# A nanobody against a Crocinitomix FeoA family protein

Target, a FeoA family protein from Crocinitomix: MEIKLSDFKKGMKGKIIDVLENPVSTKLAEFGILPGVAFSILNRAPFKGPIFIQIDNNRIALRFKEAAFIVVE

Starting nanobody, numbered sequentially along the chain: QVQLQESGGGLVQPGGSLRLSCAASGFTVSSYVMGWFRQAPGKEREFVAASFWSYGFTNYADSVKGRFTISTDNAKNTVYLQMNSLNSGDTAVYYCAAAPDGLVRLRPNSSDLYWGQGTQVTVSS

Predicted complex (target, then binder):
Amino acid sequence: MEIKLSDFKKGMKGKIIDVLENPVSTKLAEFGILPGVAFSILNRAPFKGPIFIQIDNNRIALRFKEAAFIVVE
Amino acid sequence: QVQLQESGGGLVQPGGSLRLSCAASGFTVSSYVMGWFRQAPGKEREFVAASFWSYGFTNYADSVKGRFTISTDNAKNTVYLQMNSLNSGDTAVYYCAAAPDGLVRLRPNSSDLYWGQGTQVTVSS
Repeated sequence: MEIKLSDFKKGMKGKIIDVLENPVSTKLAEFGILPGVAFSILNRAPFKGPIFIQIDNNRIALRFKEAAFIVVE
Repeated sequence: QVQLQESGGGLVQPGGSLRLSCAASGFTVSSYVMGWFRQAPGKEREFVAASFWSYGFTNYADSVKGRFTISTDNAKNTVYLQMNSLNSGDTAVYYCAAAPDGLVRLRPNSSDLYWGQGTQVTVSS
């Protein structure tokens, strides 16, 4: 069972393992969401709302569904 | 059409306070990601604060945490940045920025954000 970015809670840090096939993969890659990259959860909304993350100097808002394509540890 | 107009900048002594305003038109601020950025002389524009009003959370740059507060007045469709304990490192042009909900990168000079014209804050003794 894979852990997804959408499963992480506010304040948690992790590393991206893989990005599953998805309709916004080019944009995710452009934002620096790639295997091997470290991230932290800055905040997230309840009820499967958006997730706000940081990768290096980038602050990125993701919809829950977009975060669910991102395998993490 | 989306427009953002900042105001409230000025000259202030170290340790002082200012409140910046960003009046928005063409959208409802509570439905957008709202942010503040700043650009000091000779430096690149940098992130200051952001709010996801629809979801009730905020984020601040480490350099301003505990001193600056982002807030809103929905009746006036206006976003504020309360700046306390100001020091010379806070001297900059402050820009309001806005993005629609969705997949977005809050980055300086992004063409994916709507930008205001800026308001000058000068902290000097």

All structures and binding changes here are computed predictions, not experimental observations.

## CDR2 and CDR3

Is tryptophan in place of the binder's Phe57, with glycine in place of Leu103, predicted to be beneficial, detrimental or neutral?

Result: Strongly detrimental, against the starting design as reference. No reliable pose emerges. Leu103 originally nestles among target Val24, Lys27, Leu28, Phe31, Leu62 and Glu66, a largely hydrophobic patch that glycine presumably leaves empty.

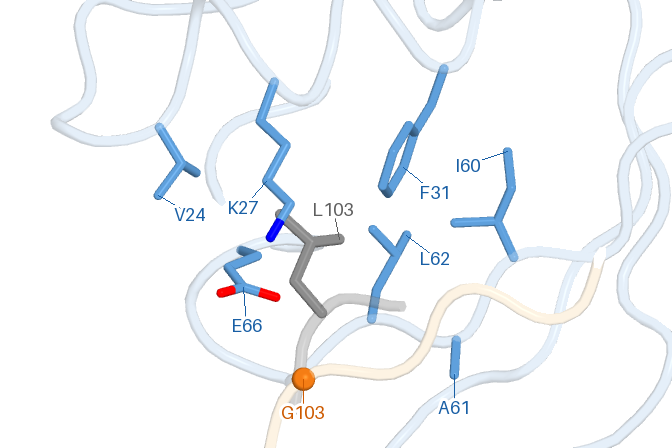
Glycine in place of Leu103 near target Phe31 and Leu62, on the reference pose, with the old side chain gray, the new residue orange and the target blue. Only one of the repeated predictions is pictured each time, with dashes for its possible hydrogen bonds; a bond that most other predictions lack is treated as absent in the text.

Tighter or looser predicted binding with tyrosine in place of Phe52, arginine in place of Phe57 and phenylalanine in place of Leu106?

Result: Much looser, with no dependable pose. All three original residues touch the target's own Phe52, so the mutations may disrupt a shared hydrophobic cluster.

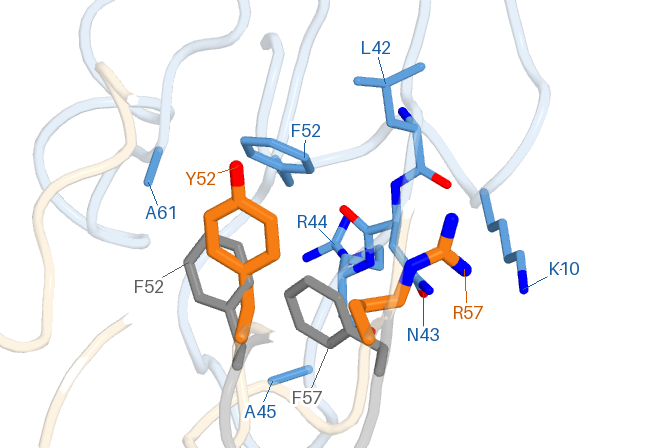
Tyrosine 52 and arginine 57 near target Arg44 and Phe52, on the reference pose.

Do alanine in place of Leu103 and isoleucine in place of Val104 reduce predicted affinity?

Result: Yes, and the pose is uncertain. Val104 bonds to target Ala61 through its backbone, which isoleucine could also do, making the shrunken side chain at 103 the likelier cause.

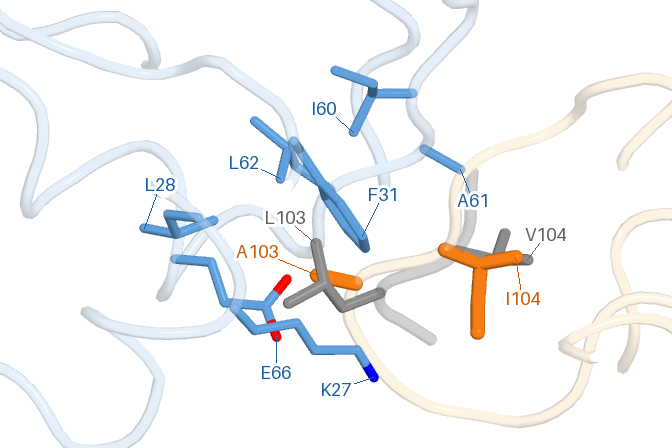
Alanine 103 and isoleucine 104 near target Phe31 and Ala61.

Which label fits the prediction for arginine in place of Tyr55 and tyrosine in place of both Leu103 and Arg105?

Result: Strongly detrimental, without a trustworthy pose. Besides altering position 103, this variant puts at risk Tyr55's packing against target Ala45 and Pro50, and Arg105's hydrogen bond to the backbone of target Glu30.

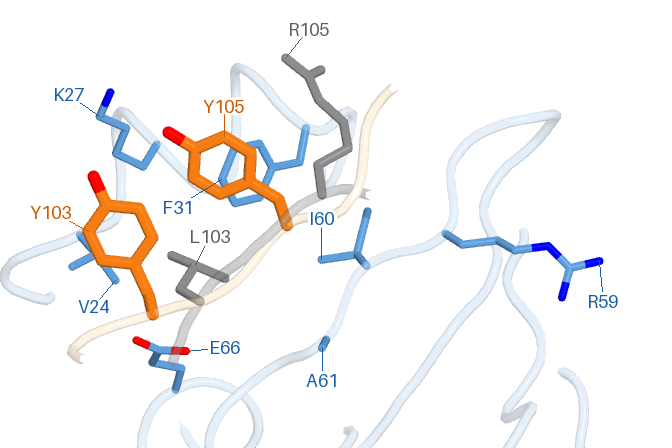
Tyrosines 103 and 105 near target Lys27 and Phe31.

## CDR3 and the target's helices

Is modelled binding tighter or looser with glutamate in place of Gly102 and asparagine in place of Arg105?

Result: Much tighter, and this becomes the reference. Glu102 rests against target Arg63, which glycine only grazed, and binder Asp101 gains a salt bridge to that arginine. Asn105 trades the bond to target Glu30 for one to Asn58, keeps Phe31 and adds Ile60. Complementary charge and a compact polar side chain may both help.

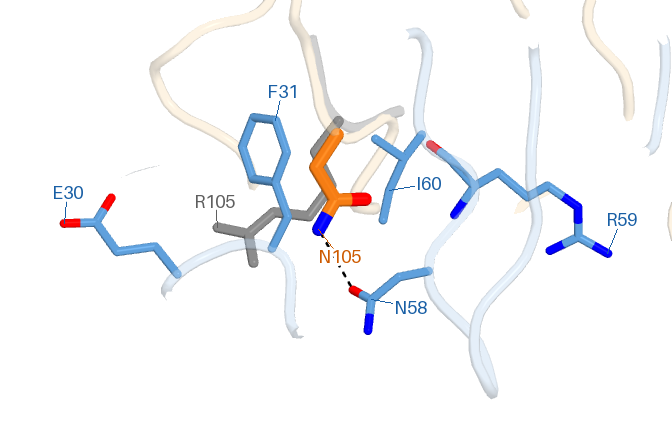
Asparagine in place of Arg105, near target Phe31, Asn58 and Ile60.

Do methionine in place of Glu102 and leucine in place of Val104 lower computed affinity?

Result: Yes, sharply. Leu104 keeps the backbone bond to target Ala61 and adds packing there, but Met102 touches target Pro50 instead of Arg63. Removing a negative charge near that arginine may be costly.

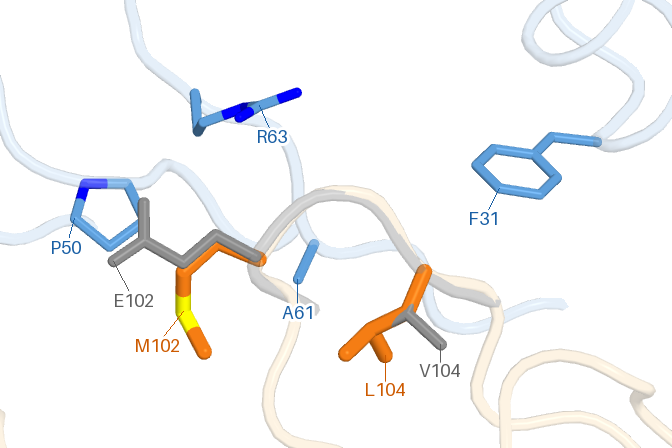
Methionine 102 and leucine 104 near target Pro50, Ala61 and Arg63.

Beneficial, detrimental or neutral in the model: serine in place of Val29 and phenylalanine in place of Leu103?

Result: Beneficial, and both mutations carry forward. Position 29 makes no lasting contact, while Phe103 reaches target Leu28 and Arg63 beyond the reference leucine's partners, suggesting a fuller fit. Glu102 now meets target Pro50 and forms backbone bonds with Leu62 and Arg63, although its packing on Arg63 and Asp101's salt bridge disappear.

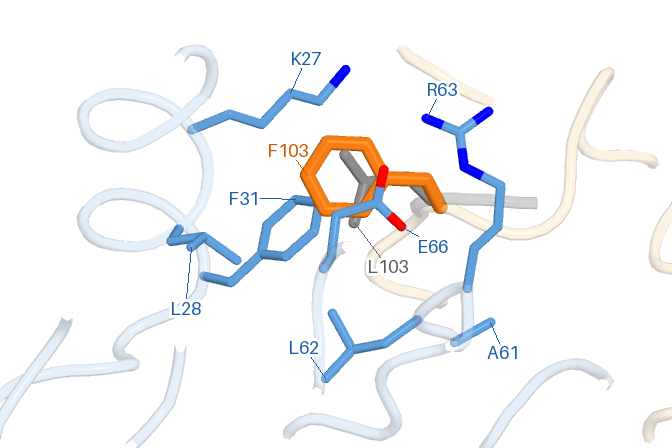
Phenylalanine in place of Leu103, near target Leu28, Phe31 and Arg63.

Should we expect tighter or looser binding with leucine in place of Asn59 and serine in place of Phe103?

Result: Far looser. Leu59 loses the hydrogen bond to target Arg59 and contact with target Phe52. Ser103 hydrogen-bonds to target Lys27, Arg63 and Glu66, but the hydrophobic packing goes, as do Glu102's backbone bonds. The new polar contacts apparently cannot compensate.

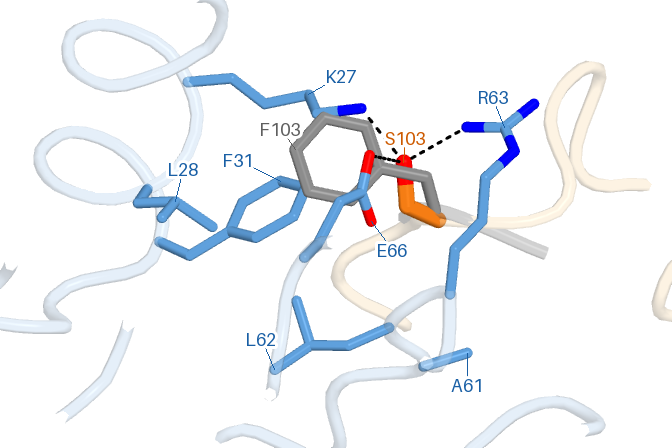
Serine in place of Phe103, near target Lys27, Arg63 and Glu66.

Do leucine in place of Phe103 and phenylalanine in place of Arg107 weaken predicted binding?

Result: Yes, greatly. Leucine gives up target Leu28 and Arg63, and Glu102 loses its backbone bond to Arg63. Either residue at 107 only brushes target Asn58, so contacts reveal little about that mutation's share.

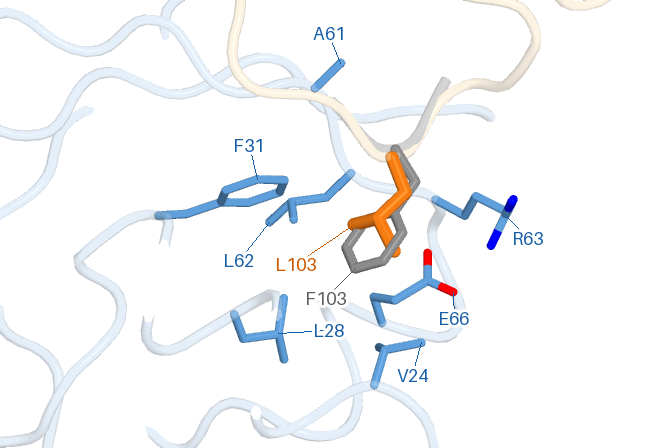
Leucine in place of Phe103, near target Leu28 and Arg63.

How does the prediction label tyrosine in place of Phe52, leucine in place of Phe103 and aspartate in place of Asn109?

Result: Detrimental. The losses around 103 recur, Tyr52 no longer touches target Phe52, and position 109 makes no steady contact. Salt bridges from Asp101 to target Arg63 and Asp112 to target Lys27 seem insufficient compensation.

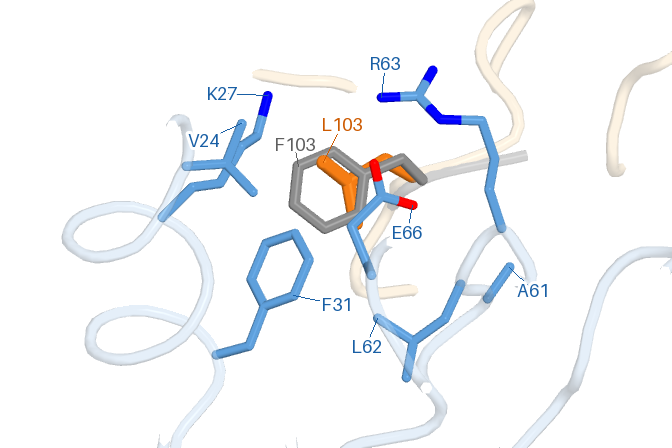
Leucine in place of Phe103, near target Phe31 and Leu62.

## Along the target's strands

Tighter or looser in the model with isoleucine in place of Val33, glutamate in place of Phe57 and isoleucine in place of Val104?

Result: Tighter, giving a new reference with all three. Ile33 reaches target Phe52, which valine does not steadily touch. Glu57 drops target Asn43 and Pro50 but keeps Ala45 and Arg44, whose charge may suit it. Ile104 preserves the backbone bond to target Ala61. No single mutation can be credited.

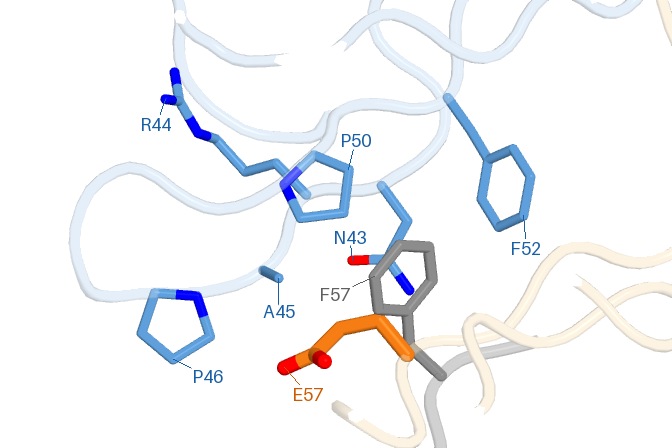
Glutamate in place of Phe57, near target Arg44 and Ala45.

Does predicted affinity fall with isoleucine in place of Glu102 and tyrosine in place of Asn105?

Result: Yes, steeply. Tyr105 retains asparagine's partners, including the bond to target Asn58. Ile102 touches target Pro50 and Arg63 but lacks the backbone bonds to Leu62 and Arg63, a plausible source of the loss.

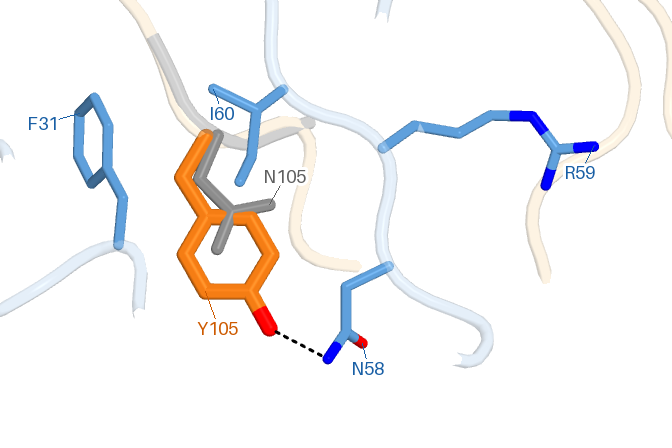
Tyrosine in place of Asn105, near target Phe31 and Asn58.

Are histidine in place of Glu102 and threonine in place of Leu106 computed to be beneficial, detrimental or neutral?

Result: Highly detrimental, with no credible pose. Both original residues make backbone bonds to the target, and Leu106 also lies against target Phe52 and Arg59, which the shorter, polar threonine may cover poorly.

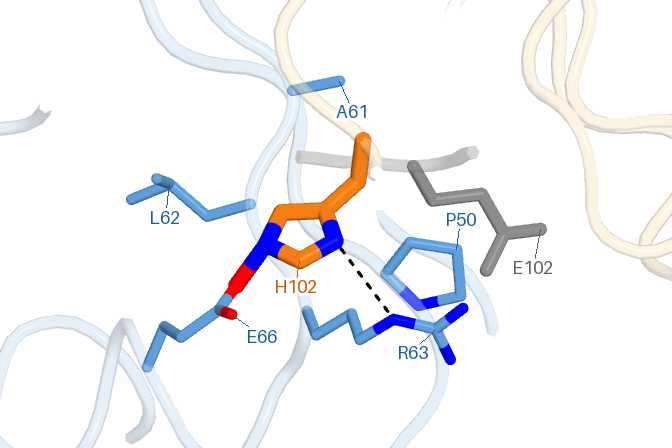
Histidine in place of Glu102, near target Pro50 and Arg63.

Is binding predicted to tighten or loosen with glycine in place of Asn105 and lysine in place of Arg107?

Result: It loosens considerably. Glycine forfeits the bond to target Asn58 and most packing. Lys107 bonds to target Glu30's backbone and meets Phe31 and Asn58, seemingly an inadequate substitute, while Ile33 loses target Phe52.

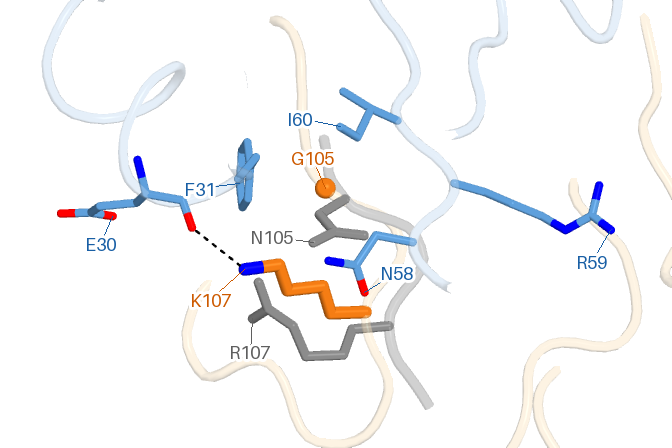
Glycine 105 and lysine 107 near target Glu30, Phe31 and Asn58.

Do arginine in place of Ser51 and leucine in place of Phe52 reduce modelled affinity?

Result: No, it stays about level, and the reference is unchanged. Arg51 finds no steady partner. Leu52 loses target Ile51 and Ala61 but keeps Pro50 and Phe52, which may be enough.

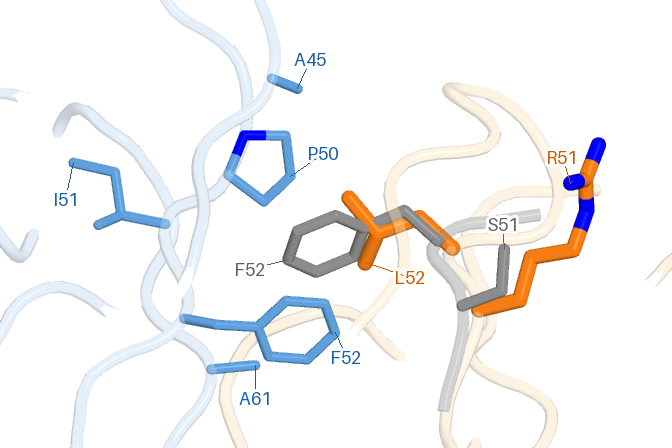
Arginine 51 and leucine 52 near target Pro50 and Phe52.

What is the predicted label for methionine in place of Phe52, leucine in place of Asn105 and tyrosine in place of Leu106?

Result: Severely detrimental, with an unresolved pose. Leucine's side chain cannot reproduce Asn105's hydrogen bond, and tyrosine may crowd target Phe52 and Arg59.

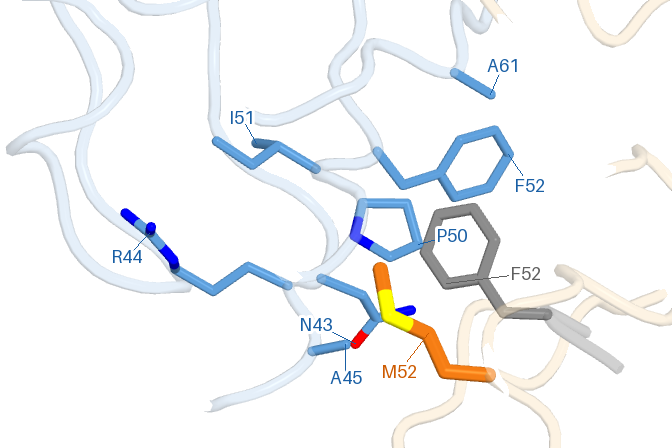
Methionine in place of Phe52, near target Pro50 and Phe52.

Tighter or looser expected binding with aspartate in place of Glu102 and isoleucine in place of Arg107?

Result: Much looser, with no reliable pose. Aspartate keeps the charge but has less reach, perhaps too little beside target Pro50. Arg107 only skims target Glu30 and Asn58, yet its replacement could also matter.

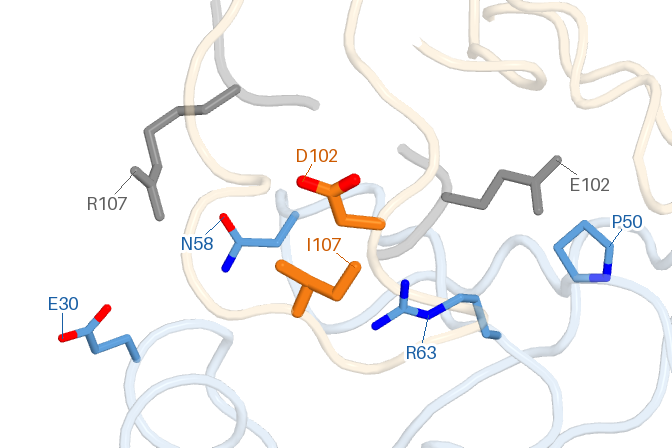
Aspartate 102 and isoleucine 107 near target Pro50 and Asn58, on the reference pose.

Do tyrosine in place of Phe52 and threonine in place of Leu106 cut predicted affinity?

Result: Yes, heavily, and the pose is doubtful. Each adds a hydroxyl where a nonpolar side chain meets target Phe52. Tyr52 allows a pose in an earlier variant, so suspicion leans toward Thr106.

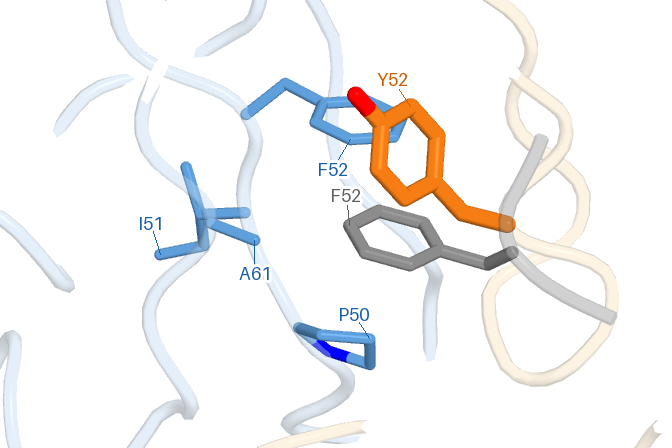
Tyrosine in place of Phe52, near target Ile51 and Phe52, on the reference pose.

Beneficial, detrimental or neutral by computation: isoleucine in place of Ala50 and tyrosine in place of both Phe103 and Leu106?

Result: Very detrimental, with no convincing pose. Ala50 and Leu106 both touch target Phe52, where added bulk may clash, and Tyr103 could push a hydroxyl into the hydrophobic patch.

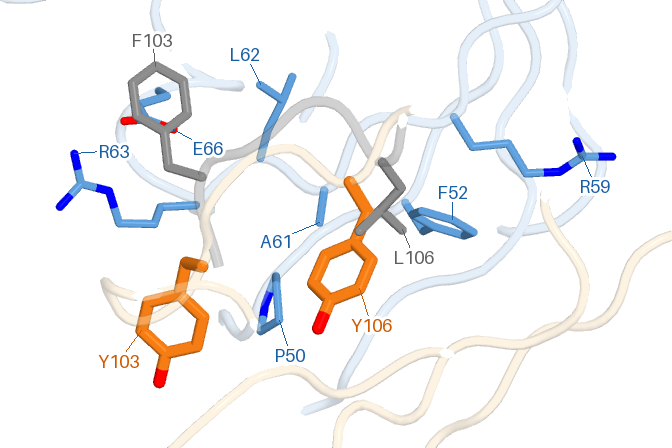
Tyrosines 103 and 106 near target Phe52, Arg59 and Leu62.

## The whole interface

The best design carries Ser29, Ile33, Glu57, Glu102, Phe103, Ile104 and Asn105. It has a confidently modelled interface and is predicted to bind far better than the start.

Final sequence: QVQLQESGGGLVQPGGSLRLSCAASGFTSSSYIMGWFRQAPGKEREFVAASFWSYGETNYADSVKGRFTISTDNAKNTVYLQMNSLNSGDTAVYYCAAAPDEFINLRPNSSDLYWGQGTQVTVSS

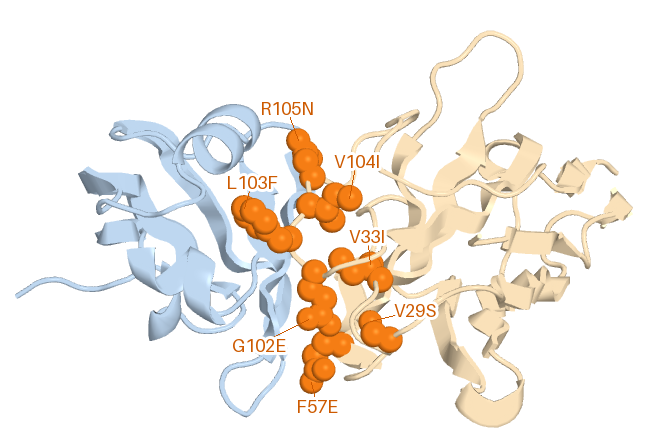
The final complex, with the target pale blue, the binder pale orange and the mutated side chains as orange spheres.

The predictions favor a CDR3 whose backbone pairs with target Arg59, Ala61, Leu62 and Arg63 through binder positions 102, 104 and 106. Its preferred side chains are glutamate at 102, phenylalanine at 103 against the hydrophobic helical patch, valine or isoleucine at 104, asparagine at 105 for target Asn58, and leucine at 106.

Around target Phe52, they favor nonpolar binder residues: Ile33, Ala50, and phenylalanine or leucine at 52. Nearby, binder Glu57 meets target Arg44, Tyr55 covers target Pro50, and Asn59 bonds to target Arg59.

They disfavor small or hydroxyl-bearing residues at 103, tyrosine at 52, and the tested replacements for Glu102, Asn105, Leu106 and Arg107. Every variant combines mutations, so these preferences remain inferences.